# Designing a minibinder against a bacterial PIN domain-containing protein

The target is a bacterial PIN domain-containing protein.

Target sequence: MILVDSNILLDIITDDPVWYGWSLDQLDSATLLGPLYINDVIYAEISVRYDRIEDLDEMLAETGVSLMPIPREALFLAGKVFGQYRKSGGTRSAVLPDFFIGAHAAVGSLTLLTRNTSRFRTYFKSVTLISPAAE

Starting binder sequence: SEEEEEFLRRLLALLDRIAEKIKDEEIRRRIYRIMERAREKDWRPILPFAVVFFRQHGGGDEFRRFYDEYDEYKRRR

Computed backbone of the complex, before any changes:
Amino acid sequence: MILVDSNILLDIITDDPVWYGWSLDQLDSATLLGPLYINDVIYAEISVRYDRIEDLDEMLAETGVSLMPIPREALFLAGKVFGQYRKSGGTRSAVLPDFFIGAHAAVGSLTLLTRNTSRFRTYFKSVTLISPAAE
Amino acid sequence: SEEEEEFLRRLLALLDRIAEKIKDEEIRRRIYRIMERAREKDWRPILPFAVVFFRQHGGGDEFRRFYDEYDEYKRRR
Repeated sequence: MILVDSNILLDIITDDPVWYGWSLDQLDSATLLGPLYINDVIYAEISVRYDRIEDLDEMLAETGVSLMPIPREALFLAGKVFGQYRKSGGTRSAVLPDFFIGAHAAVGSLTLLTRNTSRFRTYFKSVTLISPAAE
Repeated sequence: SEEEEEFLRRLLALLDRIAEKIKDEEIRRRIYRIMERAREKDWRPILPFAVVFFRQHGGGDEFRRFYDEYDEYKRRR
């Protein structure tokens, strides 16, 4: 089961001149590994590009990506990880989207498809990532 | 343009052929919804998402070939 980070979908939605091709190819390939999902936080992040909820819901239907609610266990974990972040000198005053996303992948044993890996590797070491080449 | 109208006609014909091969009625209904959207609105933004859809449900190789051909046409412009 694959959790698709917002930046992957946004690359395609915005026709990103650098990442469009990589993100499309990764989505295409990821279907061979299992069903594709987004969660509530990712939905909210991509919603900024849509005027109507119906248009976003139709795009998800056209892609075949399903919305999976974040379970309470992942919400709790995100809060705990934010606490670690603050203790380590983090300056943000609210739980970042990446903590919800990483916690969901960790609790649900989901593979995370994303372009941004640093926070996930720091705080969610158990999560399998599909990301740009690490070298 | 006349070339983009031809691509739309080819797209609709392709979607219809894939839909005929799909046994799952819900998936077939979703293909017809994509075809309806393609007629009502700008169909070009639908294409990359449909690549993923058809890879999951059938017709993925056929649809990707169509997508790659359109993408190459667009880049030559």

Every structure and binding outcome described here is computed rather than measured.

## 1. K74R

What is the binding outcome of K74R, in the binder's fourth helix?

Prediction: An improvement. K74 has no steady partner on the target, whereas R74 forms a salt bridge with target D15. Arginine's longer reach and broad charged tip probably make this acid easier to engage. The candidate becomes the reference, the design on which further replacements are made.

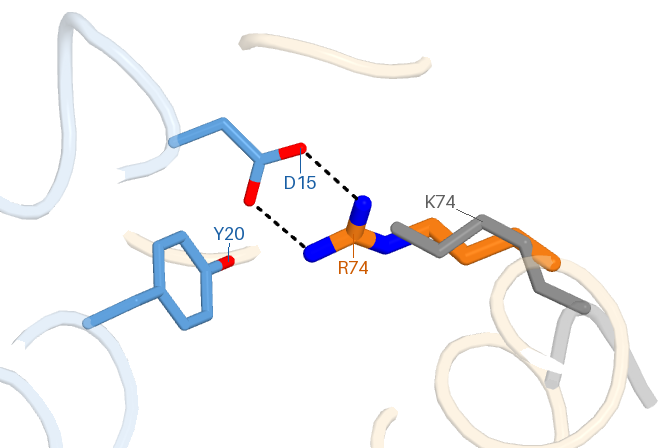
K74R near target D15 and Y20, with the old side chain gray, the new one orange and target residues blue. Only one of the repeated predictions is pictured each time, with dashes for its possible hydrogen bonds; the text goes by what most predictions agree on, which may be fewer bonds.

## 2. F49I

What is the net effect on binding when the reference takes F49I in helix 3?

Prediction: A large net loss. F49 rests against target I12, M59 and T63. Isoleucine trades M59 for I13, and binder Q56 loses its contacts with target T31 and the T63 backbone. Binder V52 and R64 gain packing, but apparently too little to make up for the missing ring.

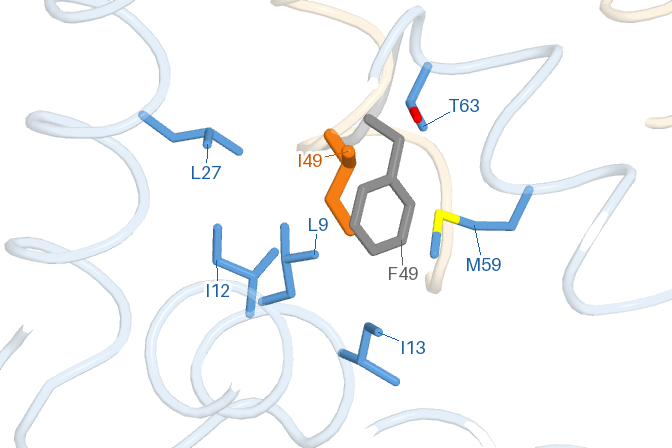
F49I among target L9, I12, I13, L27, M59 and T63.

## 3. R37K

What does R37K, in binder helix 2, mean for target engagement?

Prediction: Probably no change. R37 forms salt bridges with target E58 and E62. Lysine keeps the packing and charge pairing with E58 alone, suggesting that the bridge to E62 is dispensable. The reference keeps arginine.

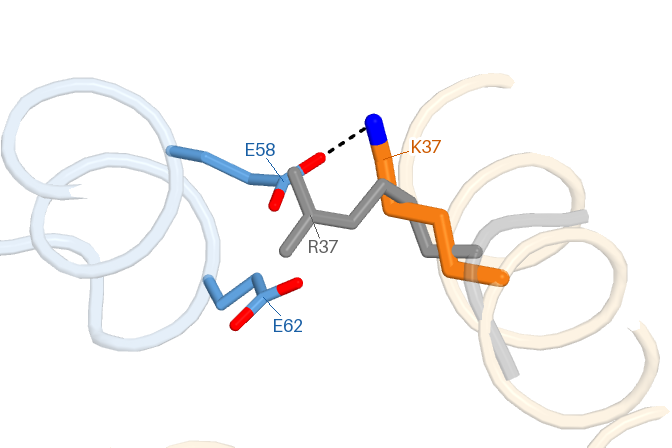
R37K beside target E58 and E62.

## 4. R55W

Is R55W, in binder helix 3, a gain, a loss or neutral for binding?

Prediction: A large loss. R55 pairs with target D28 and lies against T31. With tryptophan, the binder cannot be placed reliably on the target. Exchanging a flexible, charged side chain for a bulky neutral ring plausibly suits this acidic spot poorly.

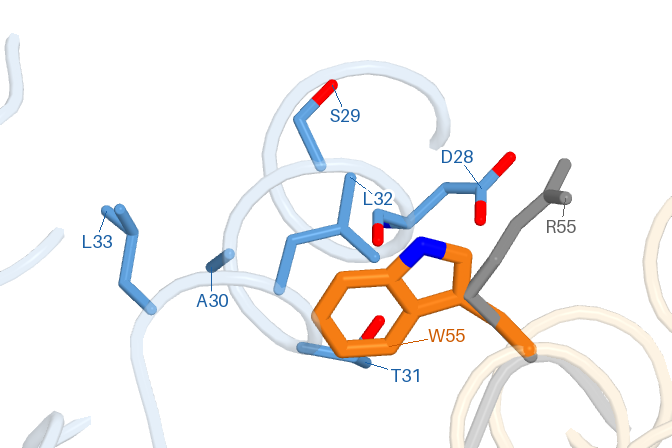
R55W overlaid on the earlier design's pose, near target D28, T31 and L32.

## 5. D71M

How does binding fare with D71M, in binder helix 4?

Prediction: A large reduction. Both aspartate and methionine only graze target Y20, although binder Y67 stops packing against that ring. These modest contact changes do not explain the size of the drop.

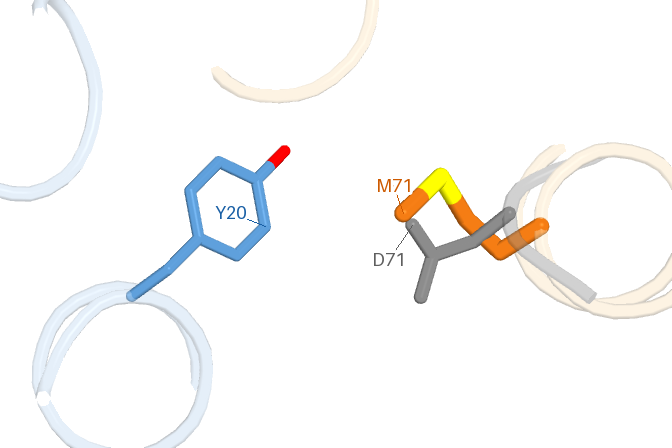
D71M beside target Y20.

## 6. I46R

What is the net effect of giving the reference I46R in helix 3?

Prediction: No net effect on binding. Isoleucine's packing against target E62 gives way to a salt bridge with the same residue. The exchange appears roughly even, perhaps because pairing charges means stripping water from them. I46 stays.

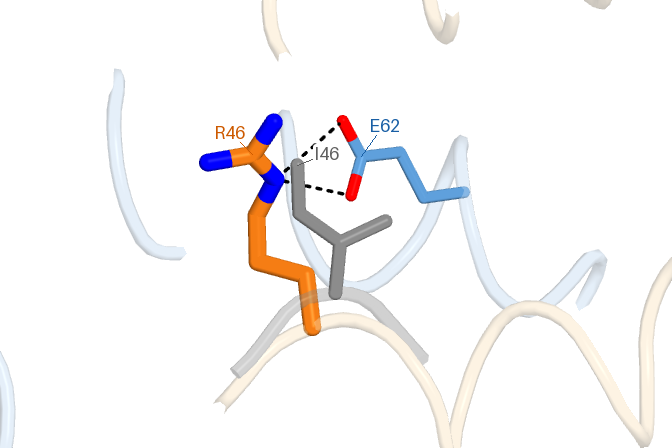
I46R beside target E62.

## 7. F53M

What follows for target engagement from F53M, in binder helix 3?

Prediction: Probably much weaker engagement. F53 lies against target E62 and T63, and its backbone hydrogen-bonds to that of T63. Methionine retains only the T63 packing. Binder I46 also leaves E62, and binder Q56 loses its bond to the T63 backbone, so the ring may help seat its neighbours.

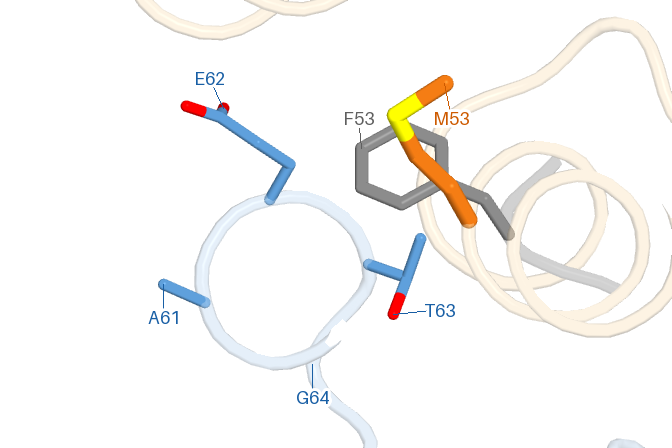
F53M near target A61, E62, T63 and G64.

## 8. Y67D

Does Y67D, in binder helix 4, count as a gain, a loss or neutral for binding?

Prediction: A large loss. Y67 hydrogen-bonds to target Y20 and nestles against Y20 and L24. The aspartate candidate has no dependable bound arrangement. A short, charged side chain is probably a poor cover for this largely nonpolar patch.

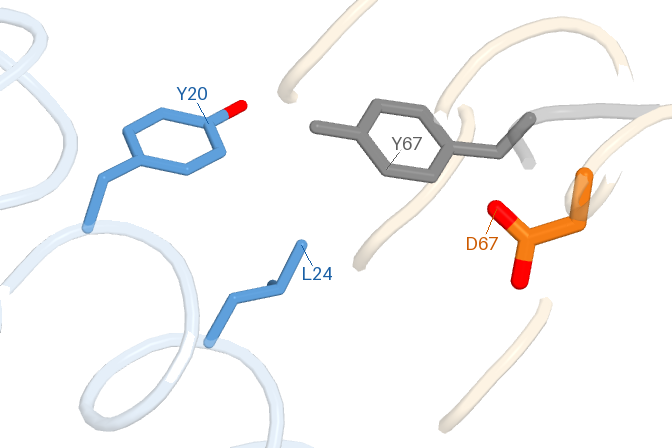
Y67D superimposed on the earlier design's pose, with target Y20 and L24.

## 9. F53S

What is the binding outcome of F53S, in binder helix 3?

Prediction: A large reduction. Serine still touches target T63 and hydrogen-bonds to the E62 backbone, but gives up phenylalanine's E62 packing and backbone bond to T63. Binder I46 loses E62, while binder Q56 switches its hydrogen bond from T63 to target T31. New polar contacts seem unable to replace a broad ring.

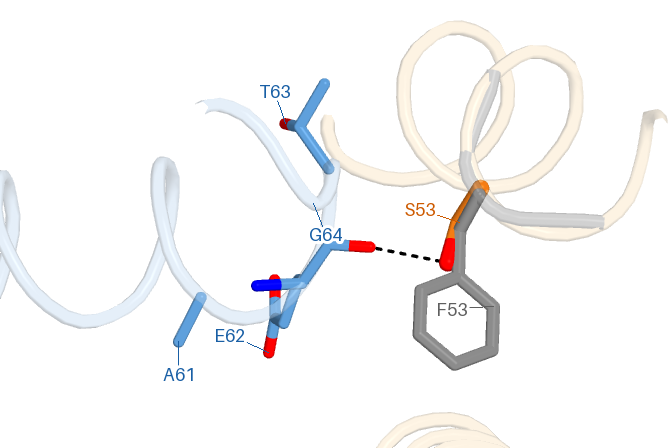
F53S near target A61, E62, T63 and G64.

## 10. R37P

On balance, how does binding change when the reference takes R37P in helix 2?

Prediction: A large net loss. Proline cannot supply arginine's salt bridges to target E58 and E62, and no convincing complex emerges. Since lysine is tolerated here, the cause could be the missing charge, proline's tendency to break helices, or both.

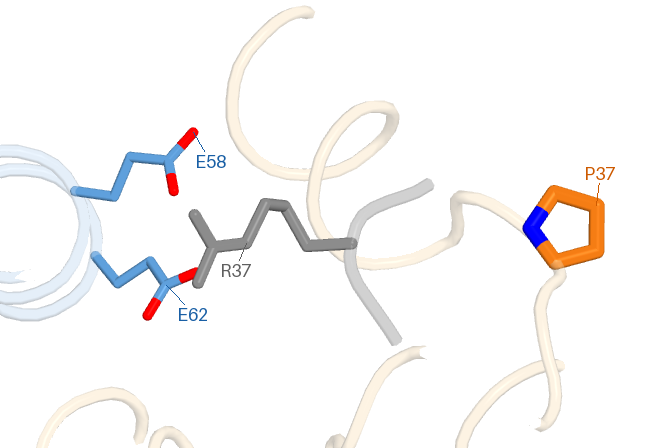
R37P overlaid on the earlier design's pose, beside target E58 and E62.

## 11. R75E

How does target engagement respond to R75E, in binder helix 4?

Prediction: Probably weaker engagement. R75 only brushes target Y20, and glutamate makes no lasting contact. That difference explains little, though the new negative charge may be unwelcome near target D15.

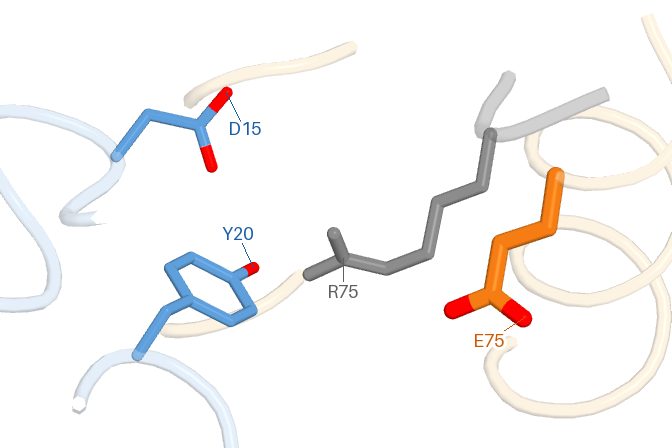
R75E near target D15 and Y20.

## 12. F49T

Which label fits binding after F49T in binder helix 3: gain, loss or neutral?

Prediction: Loss, and a large one. The binder's position on the target becomes uncertain. Small, partly polar threonine presumably cannot fill the space that phenylalanine occupies among target I12, M59 and T63.

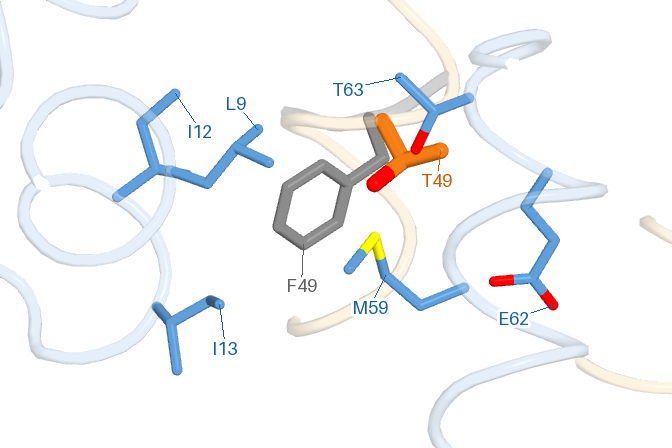
F49T placed on the earlier design's pose, among target L9, I12, I13, M59, E62 and T63.

## 13. V51N

What happens to binding with V51N, in binder helix 3?

Prediction: A large reduction. V51 sits against target D28, while the asparagine candidate yields no trustworthy complex to inspect. Asparagine is more polar and is unfavourable in helices, so it may disturb the packing or the helix itself.

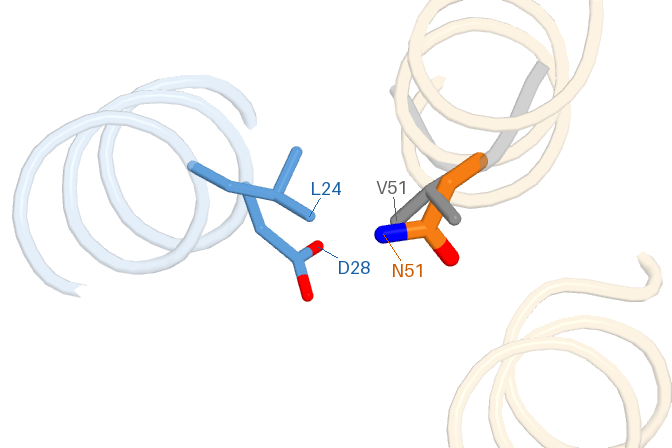
V51N overlaid on the earlier design's pose, near target L24 and D28.

## 14. R75P

What is the net effect of putting R75P into helix 4 of the reference?

Prediction: A net loss in binding. The faint contact with target Y20 disappears. Farther away, binder F49 and V52 pick up target L9 and L36 respectively, but binder Q56 loses its bond to the T63 backbone. Proline may unsettle the helix end, and like glutamate it removes a positive charge.

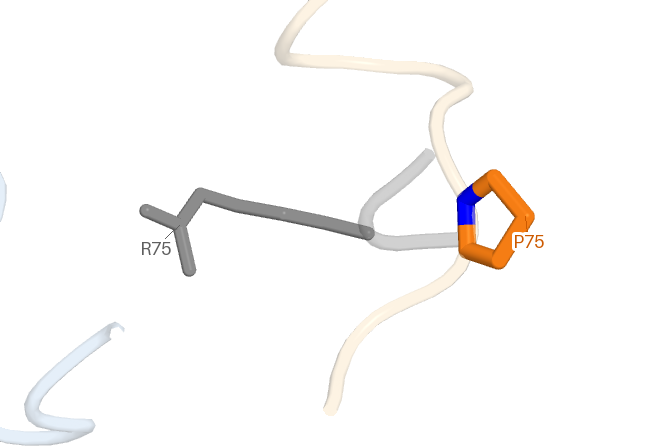
R75P with the old binder laid onto the new pose and no target residue close enough to draw.

## 15. A50K

What is the consequence of A50K, in binder helix 3, for target engagement?

Prediction: Probably weaker engagement. Alanine hardly reaches target E62, whereas lysine packs against it and forms a salt bridge. Binder R75 also gains a bridge to target D15. However, binder I46 loses E62, and binder F53 and Q56 lose their respective packing and hydrogen bond with target T63. The longer side chain seems to crowd out more valuable contacts.

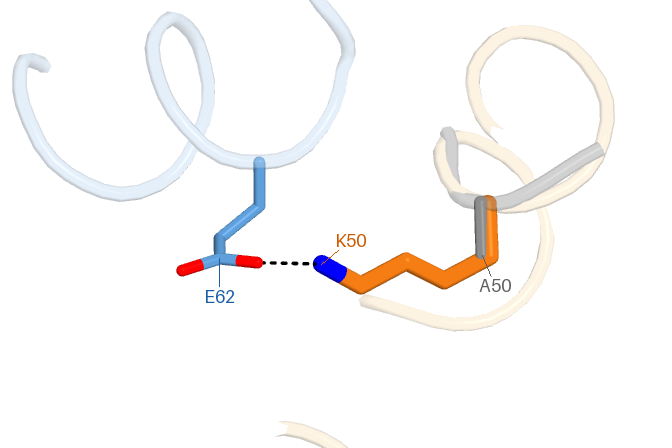
A50K beside target E62.

## 16. F53I

Is F53I, in binder helix 3, a binding gain, a loss or neutral?

Prediction: A large loss. Phenylalanine's packing and backbone bond dwindle to glancing contact with target E62 and T63, and binder Q56 comes away from target T31. Hydrophobicity alone appears insufficient where a flat ring fits.

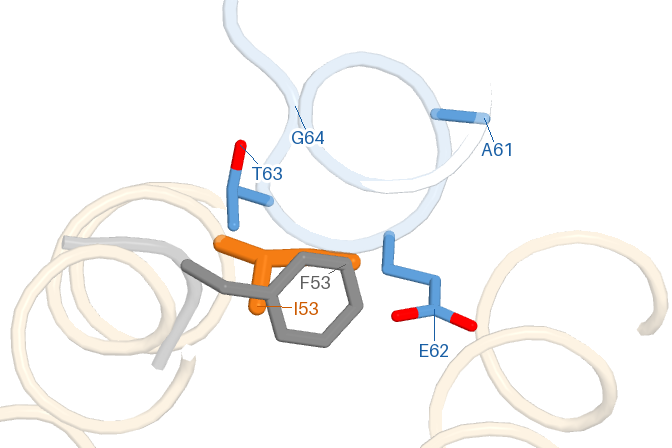
F53I near target A61, E62, T63 and G64.

## 17. F49M

What is the binding outcome of F49M, in binder helix 3?

Prediction: A large reduction. Methionine keeps target I12, M59 and T63 and adds L9, while binder V52 gains target L36. Binder Q56 loses its bond to the T63 backbone. The contacts explain the drop poorly, but a rigid ring may fit here better than a flexible chain.

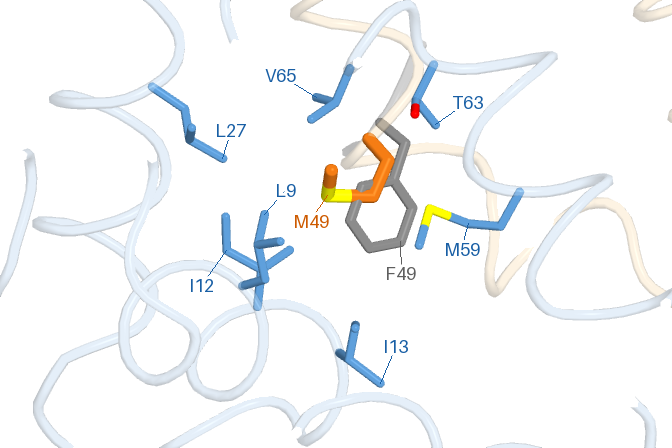
F49M among target L9, I12, I13, L27, M59, T63 and V65.

## 18. Y67H

What is the net effect on binding when the reference takes Y67H in helix 4?

Prediction: A large net gain. Histidine preserves tyrosine's hydrogen bond to target Y20 and its packing against Y20 and L24, and binder R64 now also leans on L24. The smaller ring may let the helix settle more snugly, though such similar contacts do not fully explain the gain. This candidate, carrying K74R and Y67H, becomes the reference.

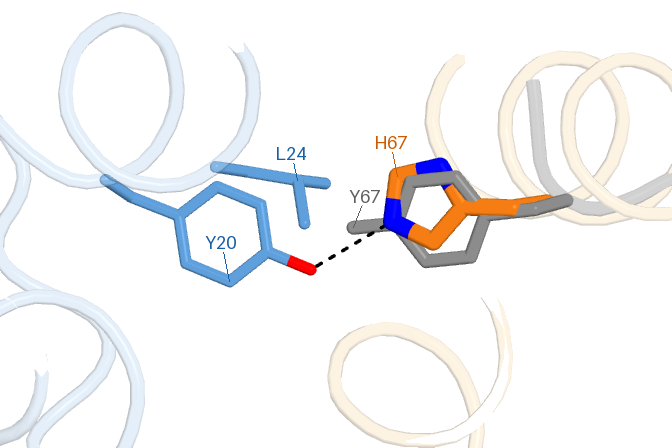
Y67H beside target Y20 and L24.

## 19. H67Q

What does H67Q, in binder helix 4, mean for target engagement?

Prediction: Probably much weaker engagement. Glutamine keeps the hydrogen bond to target Y20 but loses histidine's packing against Y20 and L24. Although new contacts appear elsewhere, binder R33, I46 and P48 lose target E58, E62 and Y20 respectively. The position seems to need a ring as well as a hydrogen bond, and H67 stays.

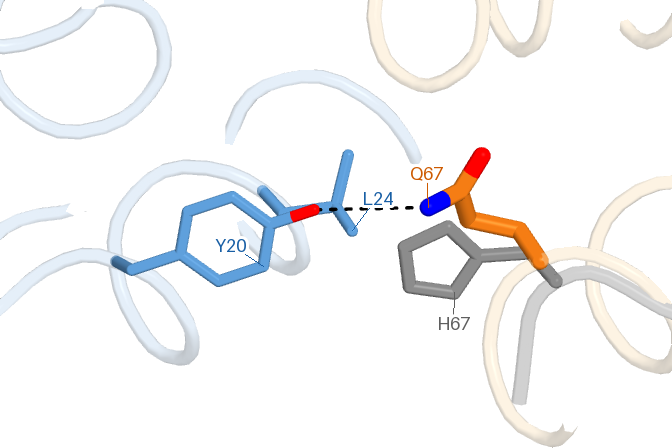
H67Q beside target Y20 and L24.

## What the target wants from a binder

The best design is candidate 18, which carries K74R and Y67H and is predicted to bind far better than the start.

Final sequence: SEEEEEFLRRLLALLDRIAEKIKDEEIRRRIYRIMERAREKDWRPILPFAVVFFRQHGGGDEFRRFHDEYDEYRRRR

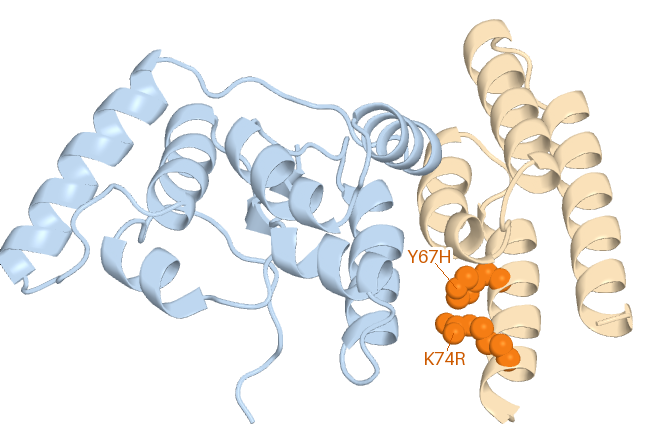
The final complex, with the target pale blue, the binder pale orange and the changed side chains, H67 and R74, as orange spheres.

The predictions favor a nonpolar core on binder helix 3. Phenylalanine is preferred at 49, against target I12, M59 and T63, and at 53, against target E62 and T63. Binder P48, V51 and V52 extend the packing toward target L24 and L27. Binder Q56's hydrogen bond to the T63 backbone looks worth preserving, since it vanishes in several poorer candidates, though no replacement tests it directly. On helix 4, the predictions favor a compact, hydrogen-bonding ring at 67, facing target Y20 and L24.

Around this core, they favor positive binder side chains opposite the target's acids: R33 at E58, R37 at E58 and E62, R55 at D28, R64 at D25 and D28, and R74 and R75 at D15. Lysine at 37 and arginine at 46 are tolerated without benefit.

The predictions argue against removing the rings at binder positions 49, 53 or 67, placing proline at 37 or 75, or giving up the positive charge at 55 or 75. They also prefer A50 to lysine, V51 to asparagine and D71 to methionine. A new salt bridge looks most promising where it leaves the existing packing intact.